# Fitting a helical minibinder to a DUF402 protein

The surface this binder covers lies on a DUF402 domain-containing protein from Caldicellulosiruptor. It spans a strand and neighbouring helices, where hydrophobic side chains sit among charged and polar ones. The binder, 83 residues long, faces it with two helices.

Target sequence: MKLIRKRFYPEEEIDISSDQIVYLNDTVLVTKWLPIKKREDIKWGASCIYFDKGIKISKVYGHDDRLIYTYCDIINTRKDEEKIITEDLLVDVVVYPDGSYRIMDIDELVMLRRENKISEEIVLDALHKLNFLLNDIYNGFELDKVEEFIEKKE

Starting binder: MSITKEEQDEDLANMDELFNLLNEMVDENPSLAAEVHELMPELLKHMVRMFKGSEEGRREVARIRARIKELKEKYADEIAAAQ

Predicted structure:
Amino acid sequence: MKLIRKRFYPEEEIDISSDQIVYLNDTVLVTKWLPIKKREDIKWGASCIYFDKGIKISKVYGHDDRLIYTYCDIINTRKDEEKIITEDLLVDVVVYPDGSYRIMDIDELVMLRRENKISEEIVLDALHKLNFLLNDIYNGFELDKVEEFIEKKE
Amino acid sequence: MSITKEEQDEDLANMDELFNLLNEMVDENPSLAAEVHELMPELLKHMVRMFKGSEEGRREVARIRARIKELKEKYADEIAAAQ
């Protein structure tokens, strides 16, 4: 299975097929990964990618194996039997261990829309998915199931 | 239901301003986070309506912006009173 991550800004495509697939079905992909570049703060992470919901939940762990934060990406997904491509829609939500969160990169979404580099449909899609994610976080964060998938595989 | 370029630019600027204000307020005073975050689902709903050309949606976004600025002023008054 080939795994590819795409971004609009900066425009890039990264092969992440070295990520360990922990679970995969028609609705979700769960992976464990190491940072592409060595980092002083991050040791490893794990992600749940919800294809139809358009949300990727990543739990990021430090060298003491404590959770640093939960990183939530708004995405589009294309998949077939040989590959899964996720495309970041710029907007992110960072959830901290104390339960607080921040919405990131709205300014990049705005800039790209003003420059006609992304369509209005992409902006609306990102806002719909963001609304779904924030409602989930407020109502107990049911999408945060990464650790349950990893523990069941042990 | 089309909108002009000027309307689109204004709507985008309002969205950018609102999210910056929300993050700033939550960073400065976590006790306001619940009030700010309770407005988010309604705000996003009306932003979608606004981008689709709804004047009611635009008025509701403006109403919520005014509420957020009111909360920001309340926070500033409380800090000043505490000194």

Every structure and outcome here comes from computation, with no laboratory measurement behind it. Each step alters the running best, initially the starting binder, and is judged against it.

## The middle of helix 1

Step 1. The binder's F19 rests on the target's I103, I106 and L130. What does F19W do?

Prediction: Binding is greatly reduced, and the variant cannot be placed reliably on the target. Tryptophan is also aromatic, but its larger double ring may fit this hydrophobic patch poorly.

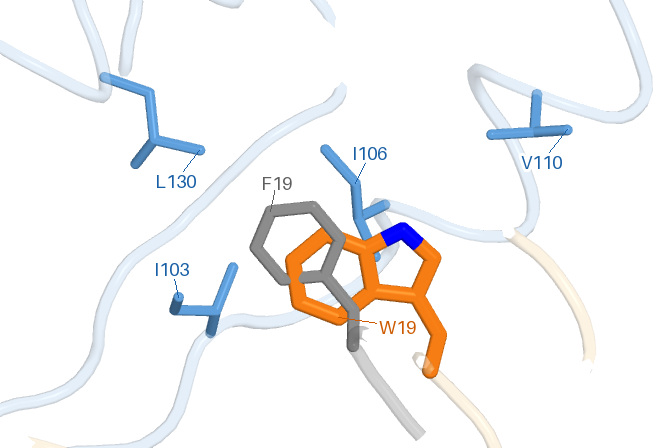
F19W beside the target's I103, I106, V110 and L130, with the old side chain gray, the new one orange and target residues blue. In every panel, a dashed line is a polar contact in that particular model; the text follows the consensus of the predictions, so the two can differ.

Step 2. The binder's L12 lies against the target's V110 and R113. How does L12M fare?

Prediction: The variant is expected to be a weaker binder, and its position is uncertain. Methionine keeps the hydrophobic character, so the loss may reflect leucine's particular branched shape.

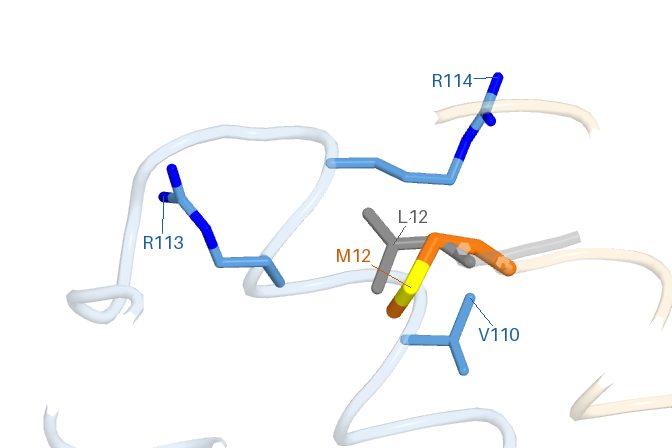
L12M with the target's V110, R113 and R114.

## Around the target's strand

Step 3. On helix 2, the binder's H37 leans on the target's Y101. What follows from H37Y?

Prediction: The substitution is predicted to be harmful, and no dependable arrangement emerges. Neighbouring tyrosines can stack, but a ring larger than histidine's may be hard to accommodate here.

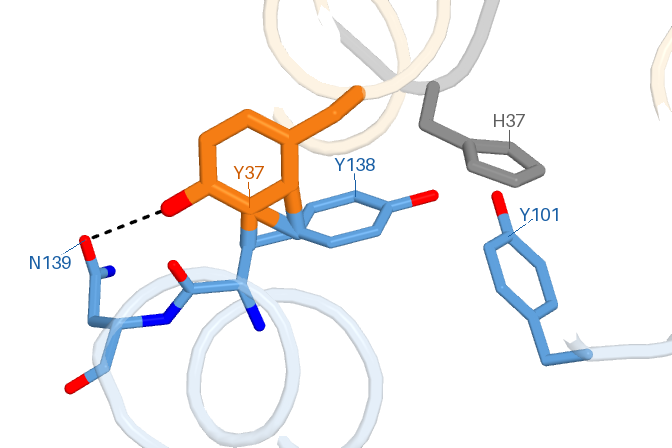
H37Y with the target's Y101, Y138 and N139.

Step 4. The binder's F19 contacts the target's I103, I106 and L130, while its E38 touches and hydrogen-bonds to the target's Y138. What happens with F19P and E38S together?

Prediction: Binding is reduced, with the docking left unresolved. Proline removes the aromatic ring and tends to bend a helix, and serine may be too short to reach Y138. Their effects cannot be separated.

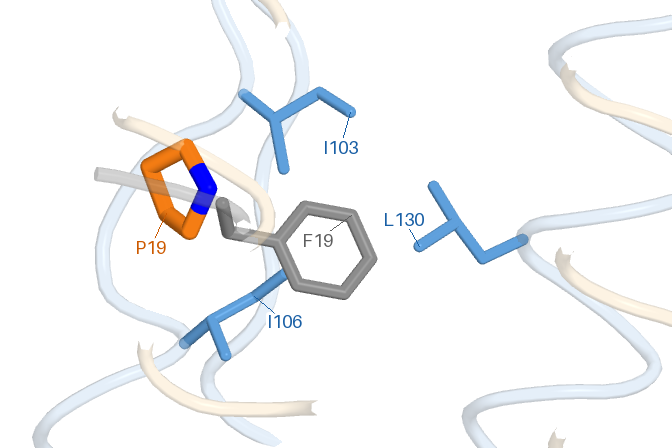
F19P with the target's I103, I106 and L130.

Step 5. Returning to the binder's H37, against the target's Y101, what is the effect of H37F?

Prediction: This variant is predicted to bind far more weakly and has no trustworthy placement. Phenylalanine adds bulk, as tyrosine does, and its side chain cannot hydrogen-bond, which may explain the greater loss.

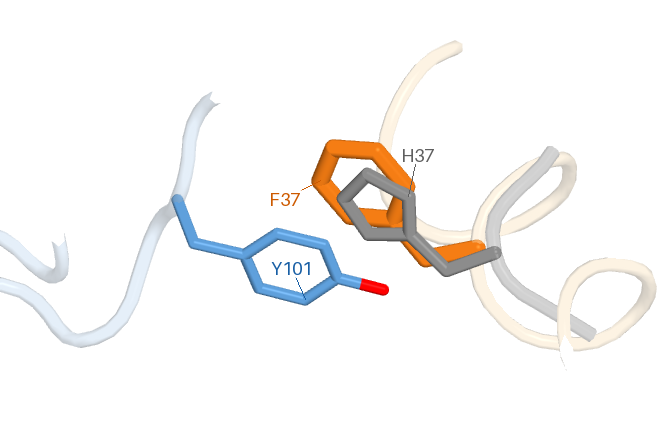
H37F with the target's Y101.

Step 6. How does H37R compare with the binder's histidine at the same contact with the target's Y101?

Prediction: Binding is reduced, and the complex is poorly defined. Arginine is polar, but it is long and would bring positive charge near the target's R102. Either feature could count against it.

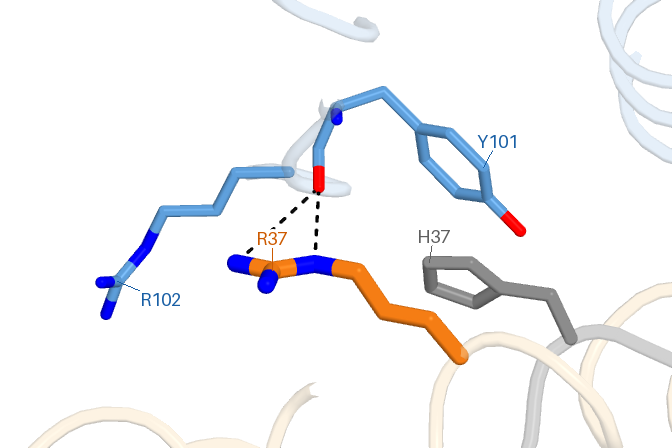
H37R with the target's Y101 and R102.

## Along helix 1

Step 7. Where the binder's L12 meets the target's V110 and R113, what does L12I do?

Prediction: A much weaker binder is expected, with no settled position on the target. Isoleucine matches leucine in size but branches nearer the backbone, which again suggests that shape matters.

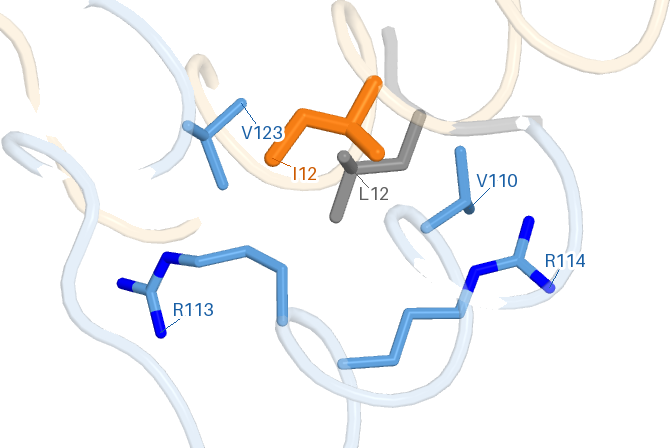
L12I with the target's V110, R113, R114 and V123.

Step 8. The binder's M15 sits against the target's I106 and L127. What comes of M15S?

Prediction: Binding is sharply reduced, and the model cannot position the variant with confidence. Small, polar serine probably leaves a gap where methionine covers hydrophobic side chains.

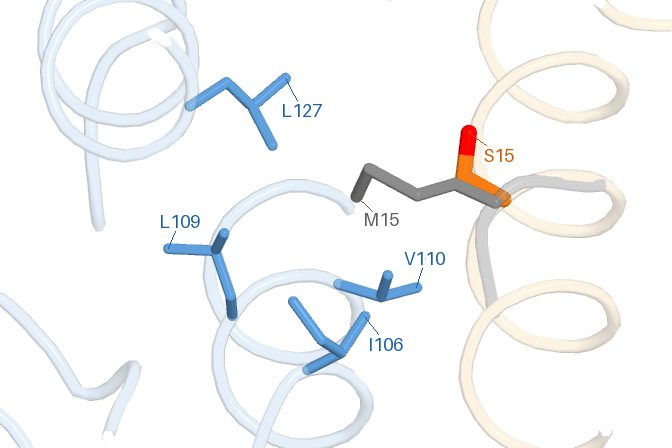
M15S, laid onto the earlier design's pose, with the target's I106, L109, V110 and L127.

Step 9. How does F19L affect the binder's contact with the target's I103, I106 and L130?

Prediction: The change is predicted to be very harmful, leaving the binding mode unclear. Leucine is hydrophobic but smaller and not flat. Together with the tryptophan result, this suggests a preference for phenylalanine's dimensions.

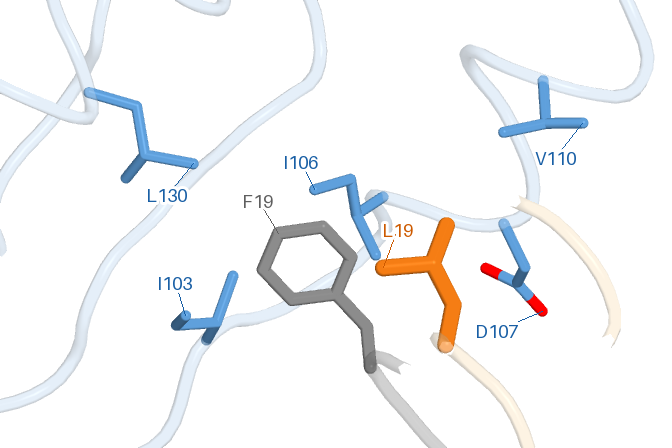
F19L with the target's I103, I106, D107, V110 and L130.

Step 10. The binder's A13 only grazes the target's R114. What does A13P do?

Prediction: Binding is greatly reduced, and no reliable complex results. So slight a contact hardly explains the loss. More likely, proline, which lacks a backbone NH, distorts the helix carrying the binder's L12, M15 and F19.

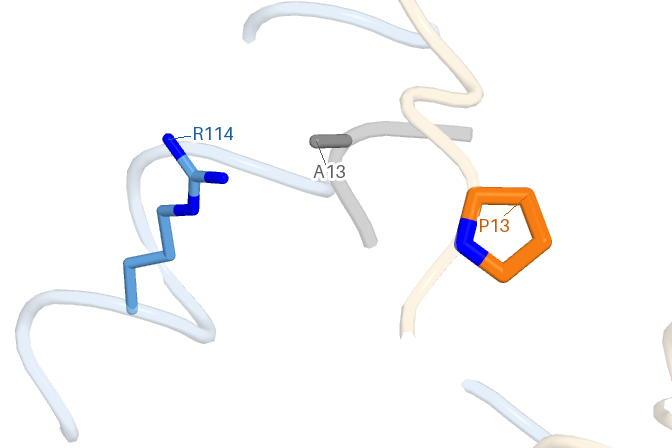
A13P, laid onto the earlier design's pose, with the target's R114.

Step 11. What happens when L12A replaces the binder's leucine beside the target's V110 and R113?

Prediction: The variant is predicted to bind much more weakly, and its placement is doubtful. Alanine suits a helix, but its methyl group probably cannot reach the surface that leucine covers.

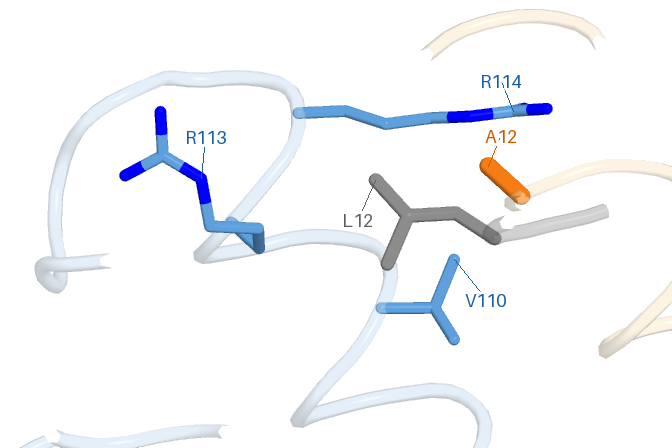
L12A, laid onto the earlier design's pose, with the target's V110, R113 and R114.

Step 12. How does F19M fare where the binder's phenylalanine meets the target's I103, I106 and L130?

Prediction: Binding is strongly reduced, again without a dependable model of the complex. A flexible chain seems unable to stand in for the rigid ring. The starting binder remains the running best.

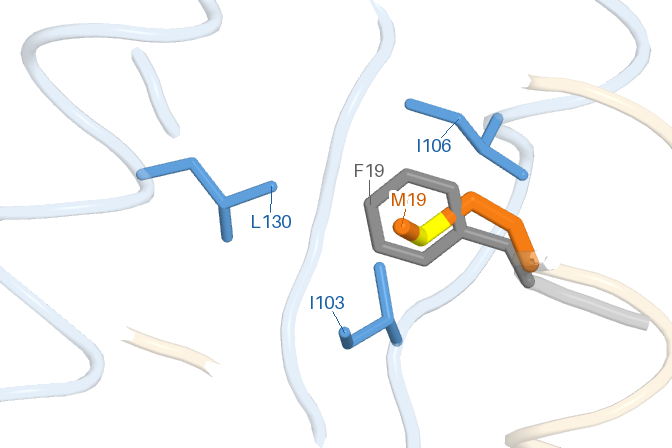
F19M with the target's I103, I106 and L130.

Step 13. The binder's L22 makes no lasting contact with the target. What is the effect of L22F?

Prediction: Binding is improved, and L22F enters the running best. The new ring rests on the target's Y101 and I103, probably extending the hydrophobic contact around the binder's F19. Elsewhere, the binder's V48 gains contact with the target's L127, while its M40 loses touch with the target's L134.

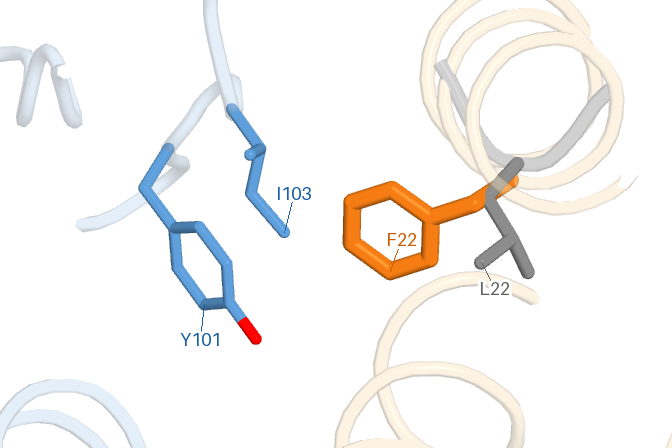
L22F with the target's Y101 and I103.

Step 14. In the running best, the binder's D16 just brushes the target's I106, D107 and V110, and its L32, on helix 2, has no persistent target contact. What do D16E and L32A do together?

Prediction: The pair is predicted to be helpful, and both are carried forward. E16 lies against the target's D107, perhaps thanks to its extra methylene, although two acidic groups offer no charge attraction. A32 stays clear of the target and might affect the binder's own fold. Neither substitution can take the credit alone.

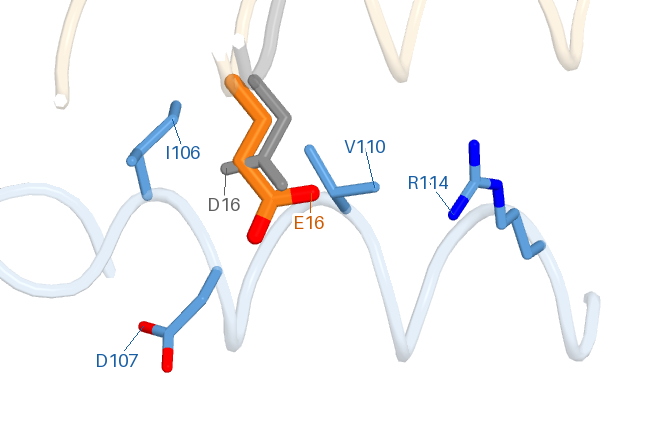
D16E with the target's I106, D107, V110 and R114.

## Along helix 2

Step 15. The binder's V48 now touches the target's L127 and H128. What follows from V48I?

Prediction: The variant is predicted to bind more tightly and becomes the running best. I48 keeps the same partners, and its extra carbon may fill the space more closely. On helix 1, the binder's Q8 also gains contact and a hydrogen bond with the target's R113, which could contribute.

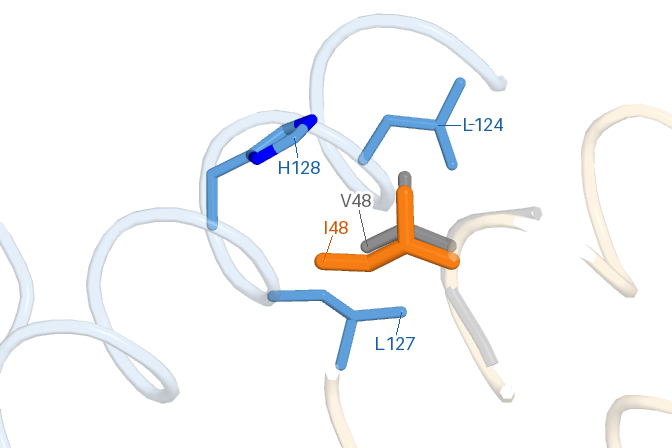
V48I with the target's L124, L127 and H128.

Step 16. In the running best, the binder's H37 hydrogen-bonds to the target's Y101 and rests against both Y101 and Y138. What does H37Q do?

Prediction: A stronger binder is expected, so H37Q is kept. Glutamine hydrogen-bonds to the backbone of the target's G99 and Y101 and lies against S100 and Y101. Its slim, neutral amide probably suits the strand better than the larger rings or arginine, though those were tried on the starting binder. Elsewhere, the binder's D27 settles against the target's R102, and its K5 comes near the target's R113, a possibly unfavorable meeting of positive charges.

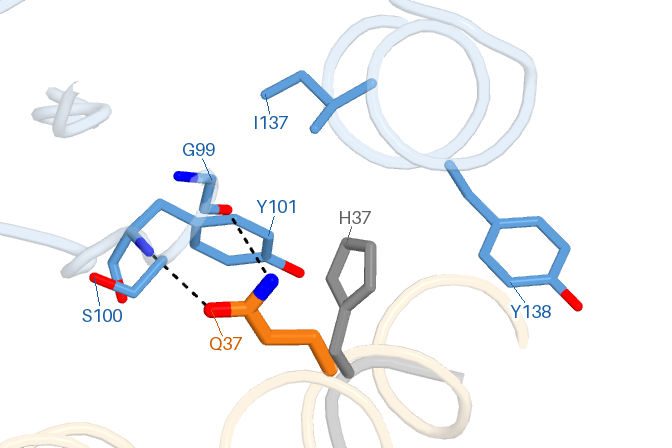
H37Q with the target's G99, S100, Y101, I137 and Y138.

## The whole interface

The best design overall carries D16E, L22F, L32A, H37Q and V48I. It is predicted to bind far more tightly than the starting binder, and its interface is modelled with confidence.

Final binder: MSITKEEQDEDLANMEELFNLFNEMVDENPSAAAEVQELMPELLKHMIRMFKGSEEGRREVARIRARIKELKEKYADEIAAAQ

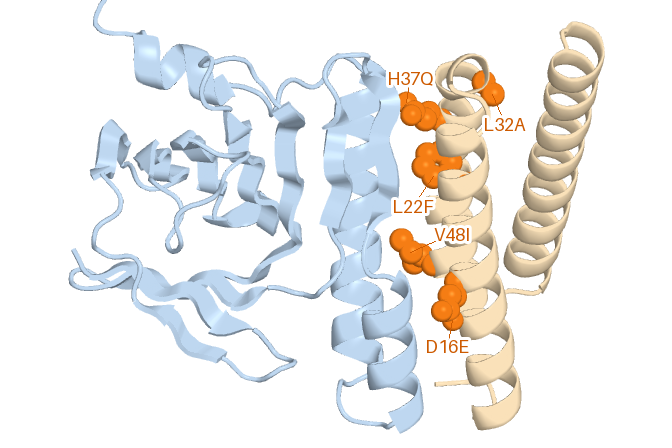
The whole final complex, with the target pale blue, the binder pale orange and side chains that differ from the start as orange spheres.

The predictions favor a closely fitted hydrophobic face on helix 1. This means leucine at binder position 12 against the target's V110 and R113, methionine at 15 against I106 and L127, and phenylalanine at 19 against I103, I106 and L130. Another phenylalanine at 22 extends the cover to Y101. Glutamate at 16 is supported only together with alanine at 32.

On helix 2, they favor isoleucine at 48 against the target's L127 and H128, and glutamine at 37 to hydrogen-bond with the strand's backbone. The binder's P41, L44 and F51 continue the nonpolar face, while its N23 bonds to the backbone of the target's I103 and its D27 forms a salt bridge with the target's R102. These last five positions go untested, so their roles rest on the modelled contacts alone.

The predictions disfavor proline within helix 1, small side chains at binder positions 12 and 15, and larger rings or arginine at 37. At 12 and 19, every hydrophobic replacement tried reduces predicted binding, so this target appears to need the matching shape as well as the matching chemistry.